Nanobody mutations against a Terriglobus ferredoxin

The target is a (2Fe-2S) ferredoxin from Terriglobus, or possibly one domain of it. The site is a largely helical surface where many acidic side chains lie among lysines and a few hydrophobic residues.

Target sequence: MAVPERQILVCINERDPSASRPSCRNEGSKKLKDELKDLVKDAGLKGRVRVLETSCMDQCEHAAVCVVYPDNVWYSFVKAKDAEEIVQEHLLNNRPVEHLLHDNPANLAHAERRAEKRN

Starting nanobody: QVQLVESGGGLVQAGGSLRLSCAASGFTNSKYRMRWYRQAPGKEREWVAAIFRIRSHSYYADSVKGRFTISRDNAKNTVYLQMNSLKPEDTAVYYCNVRATVSEDDFASYWGQGTQVTVSA

Modelled complex:
């Protein structure tokens, strides 16, 4: 059984809605994961790309979060509507999706604002 | 009310060609993923081809690569499947499918009624 060329890991951790820290499941990550799996099939990537669920990856202020390995490219504030762009640009054409990058300045600022609300 | 109407199926000899059409109505715009599936008697429905919303890139199952071409006419809101070099193994009911946004975080699939393609030896 051959190993995939790439894996996209989607955090599906869920916190109680009253928790001060966000969680990826509450930000729609399960629907994101399901859409990514559908798209991987539609792109003919079955067997080459695996879509995997994870527990919390400690980037909750960036929820929903996913990461592509072996590339080690982290995406922030990802919604199911973003899945096609990730598959087409990154997984098929090796172009990371710039506006979703974890280290994108707008995303860093957004995550900082979420962290400031947490006391 | 989304409606998908397939046409263009029929009987053809091996080596022949057919062009399937799927006319879509009820969409607010043409930014949805569109695809073709097929189902032979006694088999599970299988994916054949897709045309992505972004840049209209097309992708194919290995069994049809080089023989089938999916395309889209956005002005007519119609998707096509050009099937060349047909084989008896291509015999199936062909279904058009649209994967469309129902909300920012949710998608639904809409299916046509299907059109029969029969390839005789």
């Amino acid at each position: 059984m051959a190993v995939p060329e790439r894996q996209i890991l989607v955090c599906i951790n869920e916190r109680d809605p009253s928790a001060s820290r966000p969680s990826c499941r509450n930000e729609g990550s399960k629907k994101l994961k399901d859409e990514l799996k559908d798209l991987v099939k539609d792109a003919g990537l079955k067997g080459r790309v695996r879509v995997l669920e994870t527990s919390c990856m400690d980037q909750c202020e960036h929820a929903a979060v996913c990461v592509v390995y072996p590339d080690n490219v982290w995406y922030s504030f990802v919604k199911a509507k973003d899945a096609e762009e990730i598959v087409q640009e990154h997984l098929l054409n090796n172009r990371p999706v710039e506006h979703l990058l974890h280290d994108n300045p707008a995303n860093l600022a957004h995550a900082e604002r979420r962290a400031e609300k947490r006391n | 009310q989304v409606q998908l109407v397939e046409s263009g199926g029929g009987l053809v000899q091996a080596g022949g060609s057919l062009r399937l059409s799927c006319a879509a109505s009820g969409f607010t715009n043409s930014k949805y993923r569109m695809r073709w599936y097929r189902q032979a008697p006694g088999k599970e429905r299988e994916w054949v081809a897709a045309i992505f919303r972004i840049r209209s890139h097309s992708y194919y199952a290995d069994s049809v690569k080089g023989r089938f071409t999916i395309s889209r006419d956005n002005a007519k809101n119609t998707v096509y499947l050009q099937m060349n070099s047909l084989k008896p193994e291509d015999t199936a009911v062909y279904y058009c499918n649209v994967r469309a946004t129902v909300s920012e975080d949710d998608f639904a699939s809409y299916w046509g009624q299907g059109t029969q393609v029969t390839v005789s030896a």

Residues are numbered sequentially along each chain, not by an antibody scheme, and mutated positions always belong to the binder. Every structure and binding effect here is a computational prediction, not a measurement. Each variant is made from and compared with the working design, the best so far, which changes only when a variant is carried forward.

1. Q: What follows from R to N at position 55 in CDR2 with D to K at position 105 in CDR3? A: The pair is predicted to weaken binding. Binder R55 forms a salt bridge with target E89, and binder D105 with target K79. The variant cannot be placed reliably. Losing these pairings or bringing lysine near lysine could be responsible.

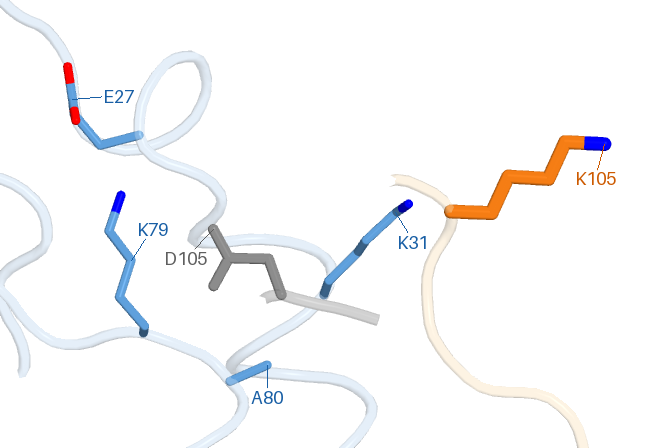
D to K at position 105, overlaid on the earlier pose near target K79 and A80, with the old side chain gray, the new one orange and target residues blue. Dashes in these pictures mark polar contacts in a single prediction; the text counts only contacts that most of the models share.

2. Q: What about R to I at position 33 with R to Y at position 35, both in CDR1? A: These are expected to hurt greatly. Binder R33 pairs with target E35, D38, D42 and E84, and binder R35 with target D38 and D42. No dependable pose emerges. Stripping positive charge from this acidic patch is a likely cause, though the two effects are inseparable.

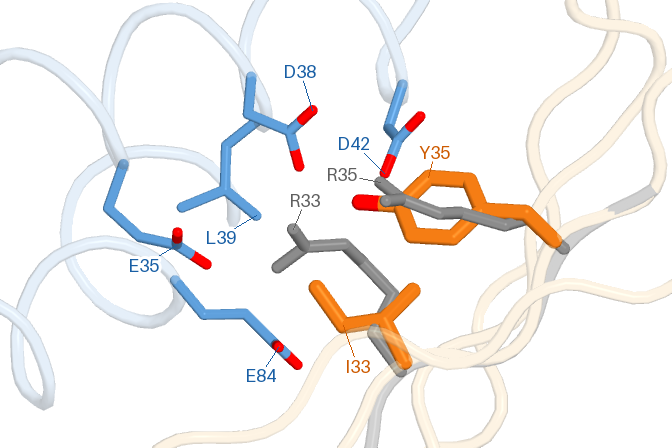
R to I at position 33 and R to Y at position 35, overlaid on the earlier pose near target E35, D38, D42 and E84.

3. Q: How does Y to H at position 59 in CDR2 fare? A: It is predicted to be beneficial and becomes the working design. Tyrosine rests against target A43 and L92. Histidine keeps the A43 contact and hydrogen-bonds to target Q88, while binder I54 loses its hold on Q88. The smaller polar ring may be a better partner for that glutamine.

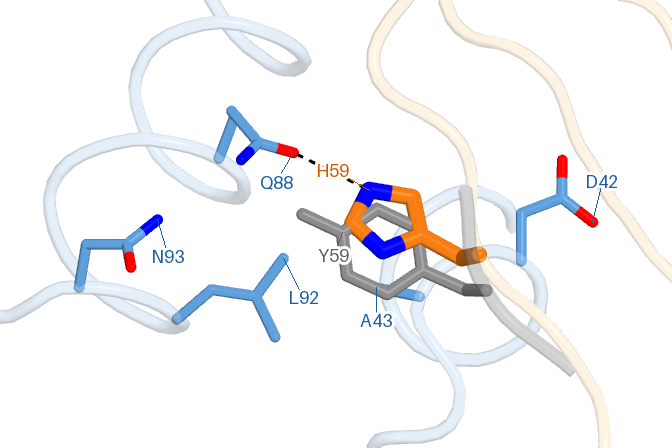
Y to H at position 59, with target A43, Q88 and L92.

4. Q: What does F to S at position 52 in CDR2 do? A: It scores far below the working design. The phenyl ring nestles among target L39, D42, A43, E84, V87 and Q88. With serine the binding arrangement is uncertain, probably because so small and polar a side chain cannot fill this partly hydrophobic space.

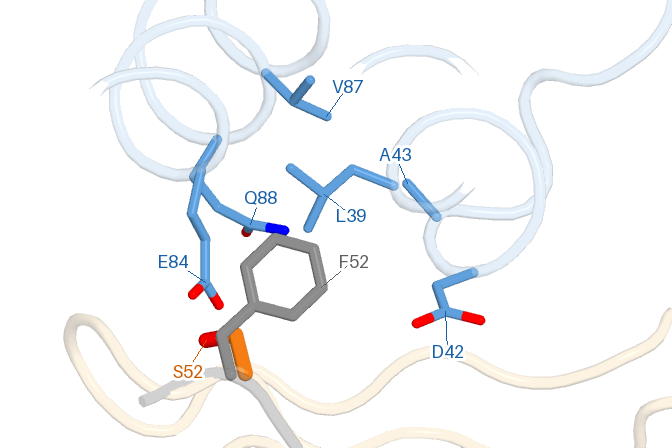
F to S at position 52, with target L39, A43, V87 and Q88.

5. Q: How does R to L at position 33 compare? A: It is predicted to weaken binding severely, and yields no trustworthy pose. Leucine might preserve arginine's contact with target L39, but cannot form salt bridges to the surrounding acids. As with isoleucine in variant 2, hydrophobic surface seems a poor substitute for charge.

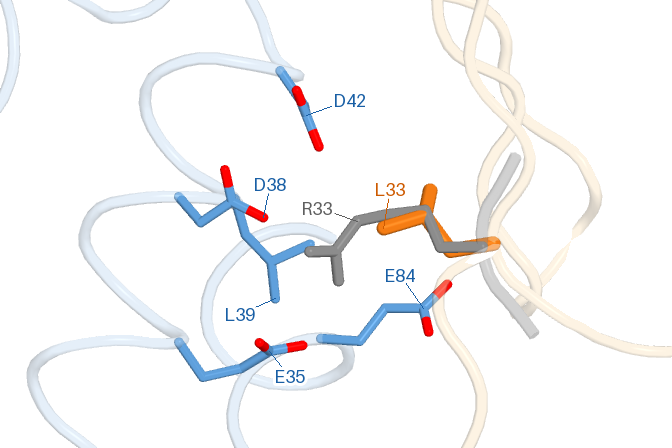
R to L at position 33, with target E35, D38, L39, D42 and E84.

6. Q: What comes of R to A at position 53 in CDR2 with D to Y at position 105? A: Together they are predicted to be neutral. Alanine loses a hydrogen bond to the target K81 backbone but keeps its own backbone bond to target E84. Tyrosine still touches target K79, without aspartate's salt bridge or its bond to target A80. The lost interactions appear dispensable, unless the mutations offset each other.

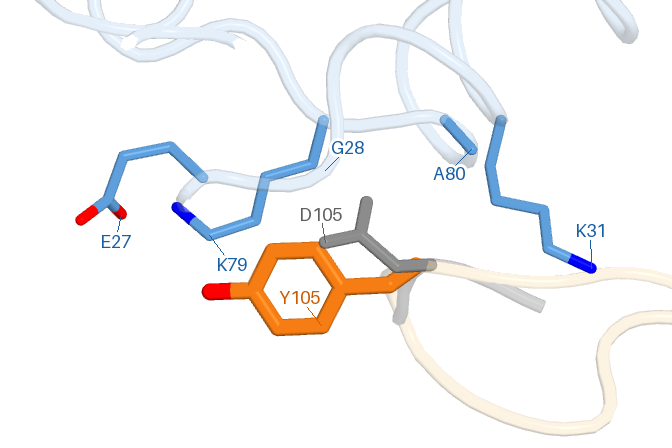
D to Y at position 105, with target K79 and A80.

7. Q: What is the effect of R to Y at position 99 in CDR3? A: It is expected to hurt badly. Arginine forms salt bridges with target E35 and D38, whereas the tyrosine variant has no convincing pose. This acidic helix face probably needs a positive partner here too.

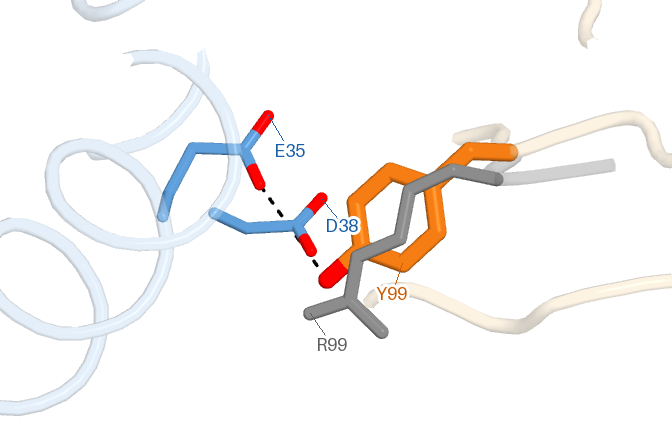
R to Y at position 99, with target E35 and D38.

8. Q: What about R to W at position 53? A: It scores below the working design. Tryptophan keeps the backbone bond to target E84 and adds hydrogen bonding and packing there, but loses the bond to target K81. Alanine also loses that bond in variant 6, so the contacts do not explain the decline.

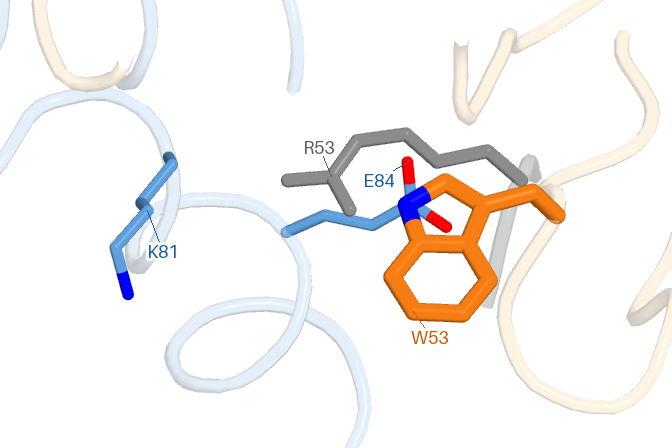
R to W at position 53, with target K81 and E84.

9. Q: How does R to P at position 53 fare with E to D at position 104 in CDR3? A: The combination is predicted to be deleterious. Where glutamate only lies against target K81, aspartate forms a salt bridge with it, touches target K79 and bonds backbone to backbone with target A80 and K81. Proline, lacking an amide hydrogen, loses the backbone bond to target E84, and binder R33 also lets go of E84. These losses may outweigh the gains.

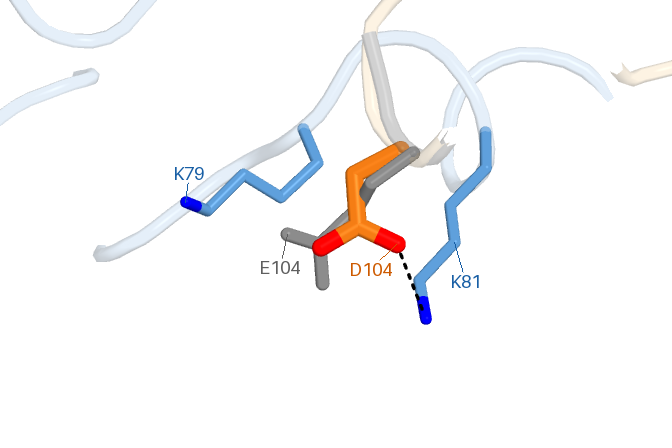
E to D at position 104, with target K79 and K81.

10. Q: What does R to T at position 35 do? A: It is predicted to strengthen binding and is carried forward. Threonine gives up salt bridges to target D38 and D42 but still touches D42, which gains a hydrogen bond from binder Y37. Binder R33 also releases target D38. Perhaps the shorter side chain relieves crowding among the binder's arginines and opens access to D42.

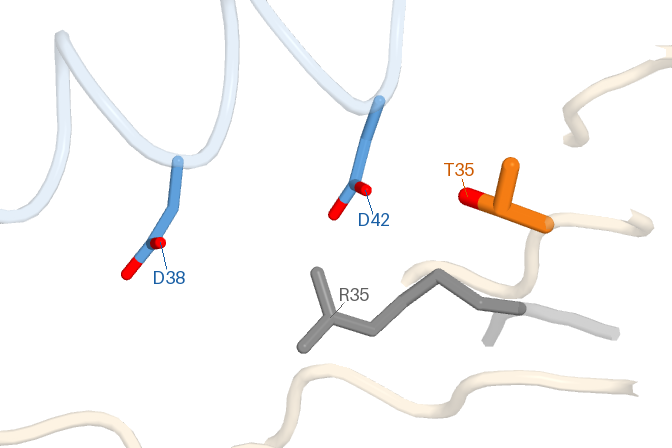
R to T at position 35, with target D38 and D42.

11. Q: What follows from F to N at position 52 with H to E at position 59? A: The pair scores far below the working design, and its placement is unresolved. Asparagine removes the ring that covers target L39, A43 and V87. Glutamate replaces the histidine bonded to target Q88, adding negative charge near an acidic surface. Either could contribute.

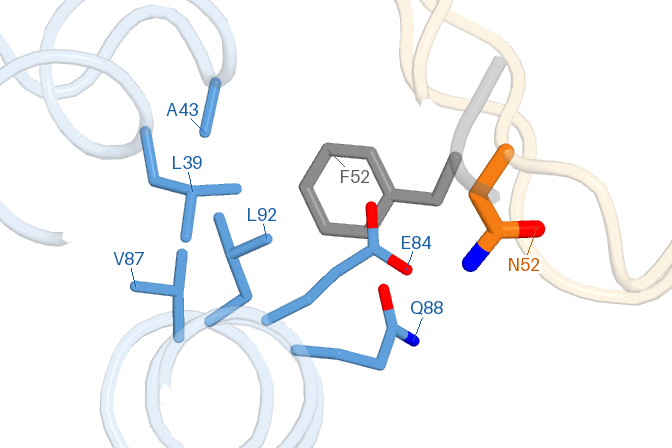
F to N at position 52, overlaid on the earlier pose near target L39, A43, V87 and Q88.

12. Q: How does R to D at position 53 compare? A: It is expected to hurt. The backbone bond to target E84 survives, but the bond to target K81 goes, and aspartate sits close to E84's like charge. Binder R33 trades target E84 for D38. Repulsion is a plausible cause for this particular substitution.

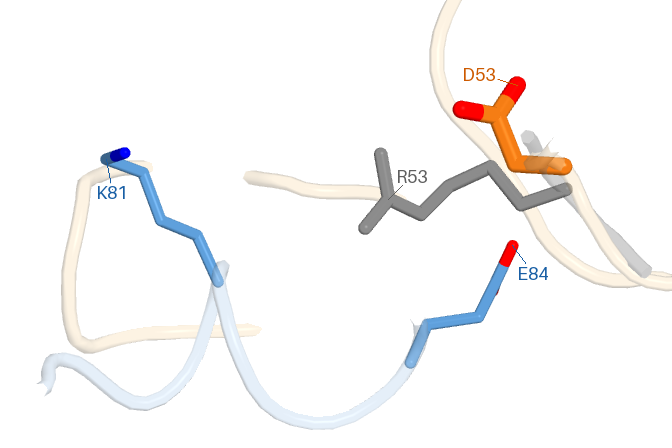
R to D at position 53, with target K81 and E84.

13. Q: What about R to K at position 33 with F to M at position 52? A: They are predicted to be strongly deleterious, and no credible pose is found. Lysine retains charge but lacks the broad guanidinium group that bridges target E35, D42 and E84. Methionine remains hydrophobic but lacks the flat ring beside target L39 and A43. Shape may matter at either position.

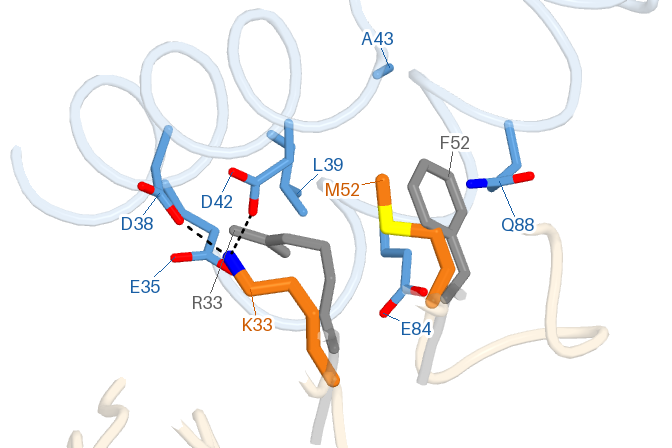
R to K at position 33 and F to M at position 52, with target E35, L39, D42, A43 and E84.

14. Q: What comes of R to I at position 53 with H to S at position 59? A: This is expected to hurt considerably. Isoleucine stays bonded through its backbone to target E84 but loses target K81. Serine exchanges histidine's contacts with target Q88 and L92 for A43 and the D42 backbone. Binder R33 loses target E84, and binder F52 loses target V87. The central interface may be disturbed, by either mutation or both.

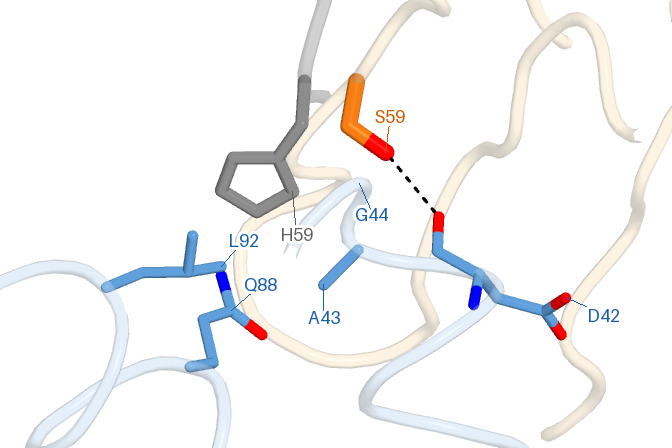
H to S at position 59, with target D42, A43, Q88 and L92.

15. Q: What does D to Y at position 105 do alone? A: It scores about level with the working design. Aspartate here touches target A80 and bonds to the target K81 backbone, while tyrosine leans on target E27 and K79. The two contact sets seem interchangeable, which suggests that alanine at position 53 is also tolerated in variant 6.

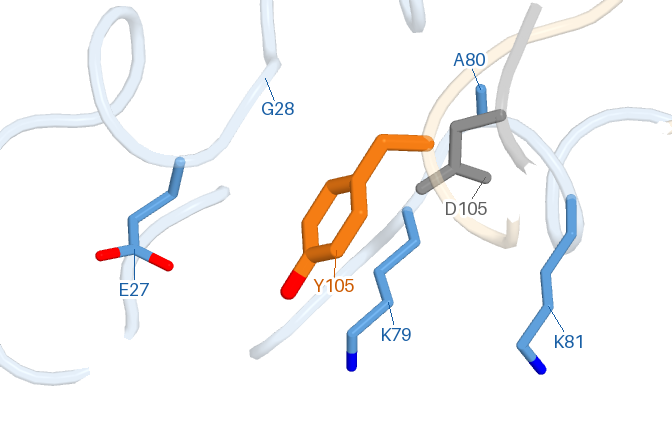
D to Y at position 105, with target E27, K79, A80 and K81.

16. Q: How does T to R at position 35 fare with R to G at position 55? A: The pair is predicted to weaken binding. Arginine 35 regains salt bridges to target D38 and D42, while binder Y37 loses its bond to D42. Neither residue at position 55 holds a lasting target contact. Reversing variant 10 probably contributes, though glycine's flexibility could too.

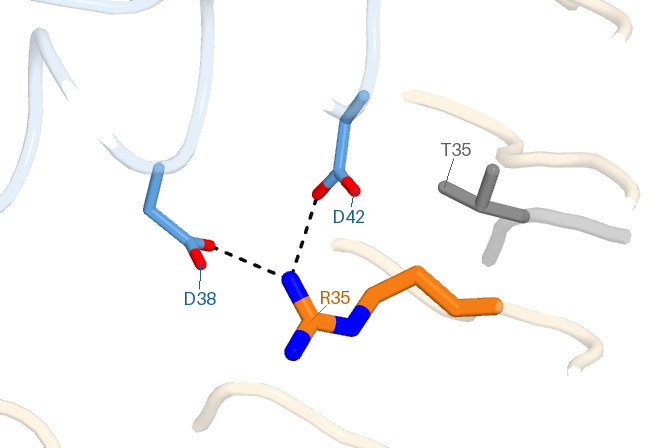
T to R at position 35, with target D38 and D42.

17. Q: What follows from H to A at position 57 in CDR2 with E to D at position 104? A: They are expected to help, and this variant becomes the working design. Alanine preserves the contact with target Q88, while binder I54 and R55 settle against target Q88 and E89, respectively. Glutamate 104 only grazes target K81, whereas aspartate makes the salt bridge and backbone bonds seen in variant 9. Both loops may fit more snugly, but neither mutation can be credited alone.

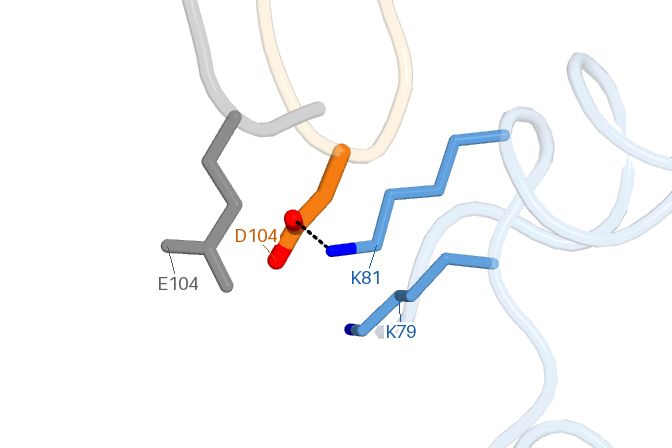
E to D at position 104, with the old binder overlaid on the new pose near target K79 and K81.

18. Q: What about I to L at position 54 in CDR2? A: It scores below the working design. Leucine keeps isoleucine's contacts with target E84 and E85 but misses Q88. Binder R55 and A57 also lose their packing, although binder D105 gains a salt bridge to target K79. Isoleucine's branching near the backbone may seat CDR2 better.

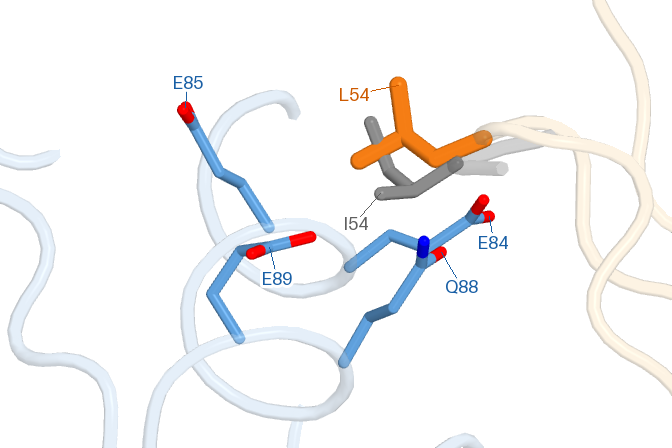
I to L at position 54, with target E84, E85, Q88 and E89.

19. Q: What does F to M at position 52 do alone? A: It is predicted to weaken binding sharply. Methionine still meets target L39, D42, A43 and E84, but Q88 slips away from binder positions 52, 57 and 59. New salt bridges from binder R53 and D105 do not compensate. As with serine and asparagine, the missing ring is the likely problem.

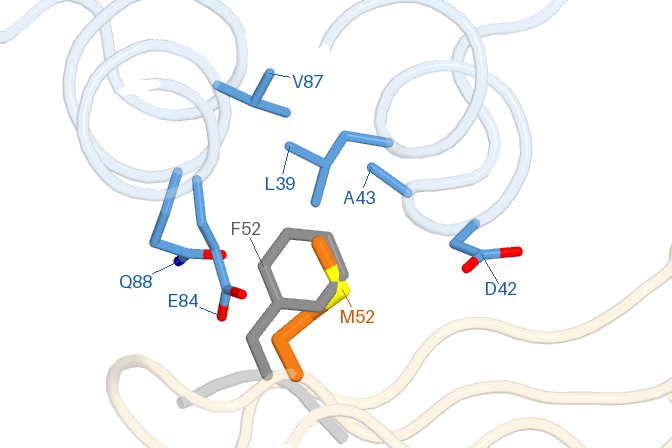
F to M at position 52, with target L39, D42, A43, E84 and Q88.

The best design overall is variant 17, carrying R to T at position 35, H to A at position 57, Y to H at position 59 and E to D at position 104. It scores far above the start, with moderate confidence in its predicted interface.

Final nanobody: QVQLVESGGGLVQAGGSLRLSCAASGFTNSKYRMTWYRQAPGKEREWVAAIFRIRSASHYADSVKGRFTISRDNAKNTVYLQMNSLKPEDTAVYYCNVRATVSDDDFASYWGQGTQVTVSA

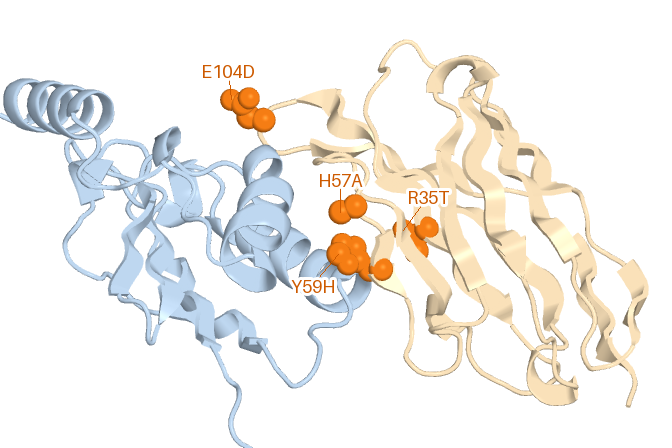
The final complex, with the target pale blue, the binder pale orange and side chains that differ from the start as orange spheres.

The predictions favor arginine at binder positions 33 and 99, facing the target's acidic patch around E35, and phenylalanine at position 52, against target L39 and A43. Along the helix bearing target E84 and Q88, they favor isoleucine at 54, histidine at 59 and a backbone free to hydrogen-bond at 53. Threonine is preferred to arginine at 35, beside target D42. Alanine at 57 and aspartate at 104, the latter engaging target K81, are supported as a pair, while 105 accepts aspartate or tyrosine.

They argue against uncharged residues at 33 or 99, losing the ring at 52, leucine at 54, and bulky hydrophobic or acidic replacements at 53. They also caution against adding salt bridges for their own sake, since a variant can gain them and still score lower.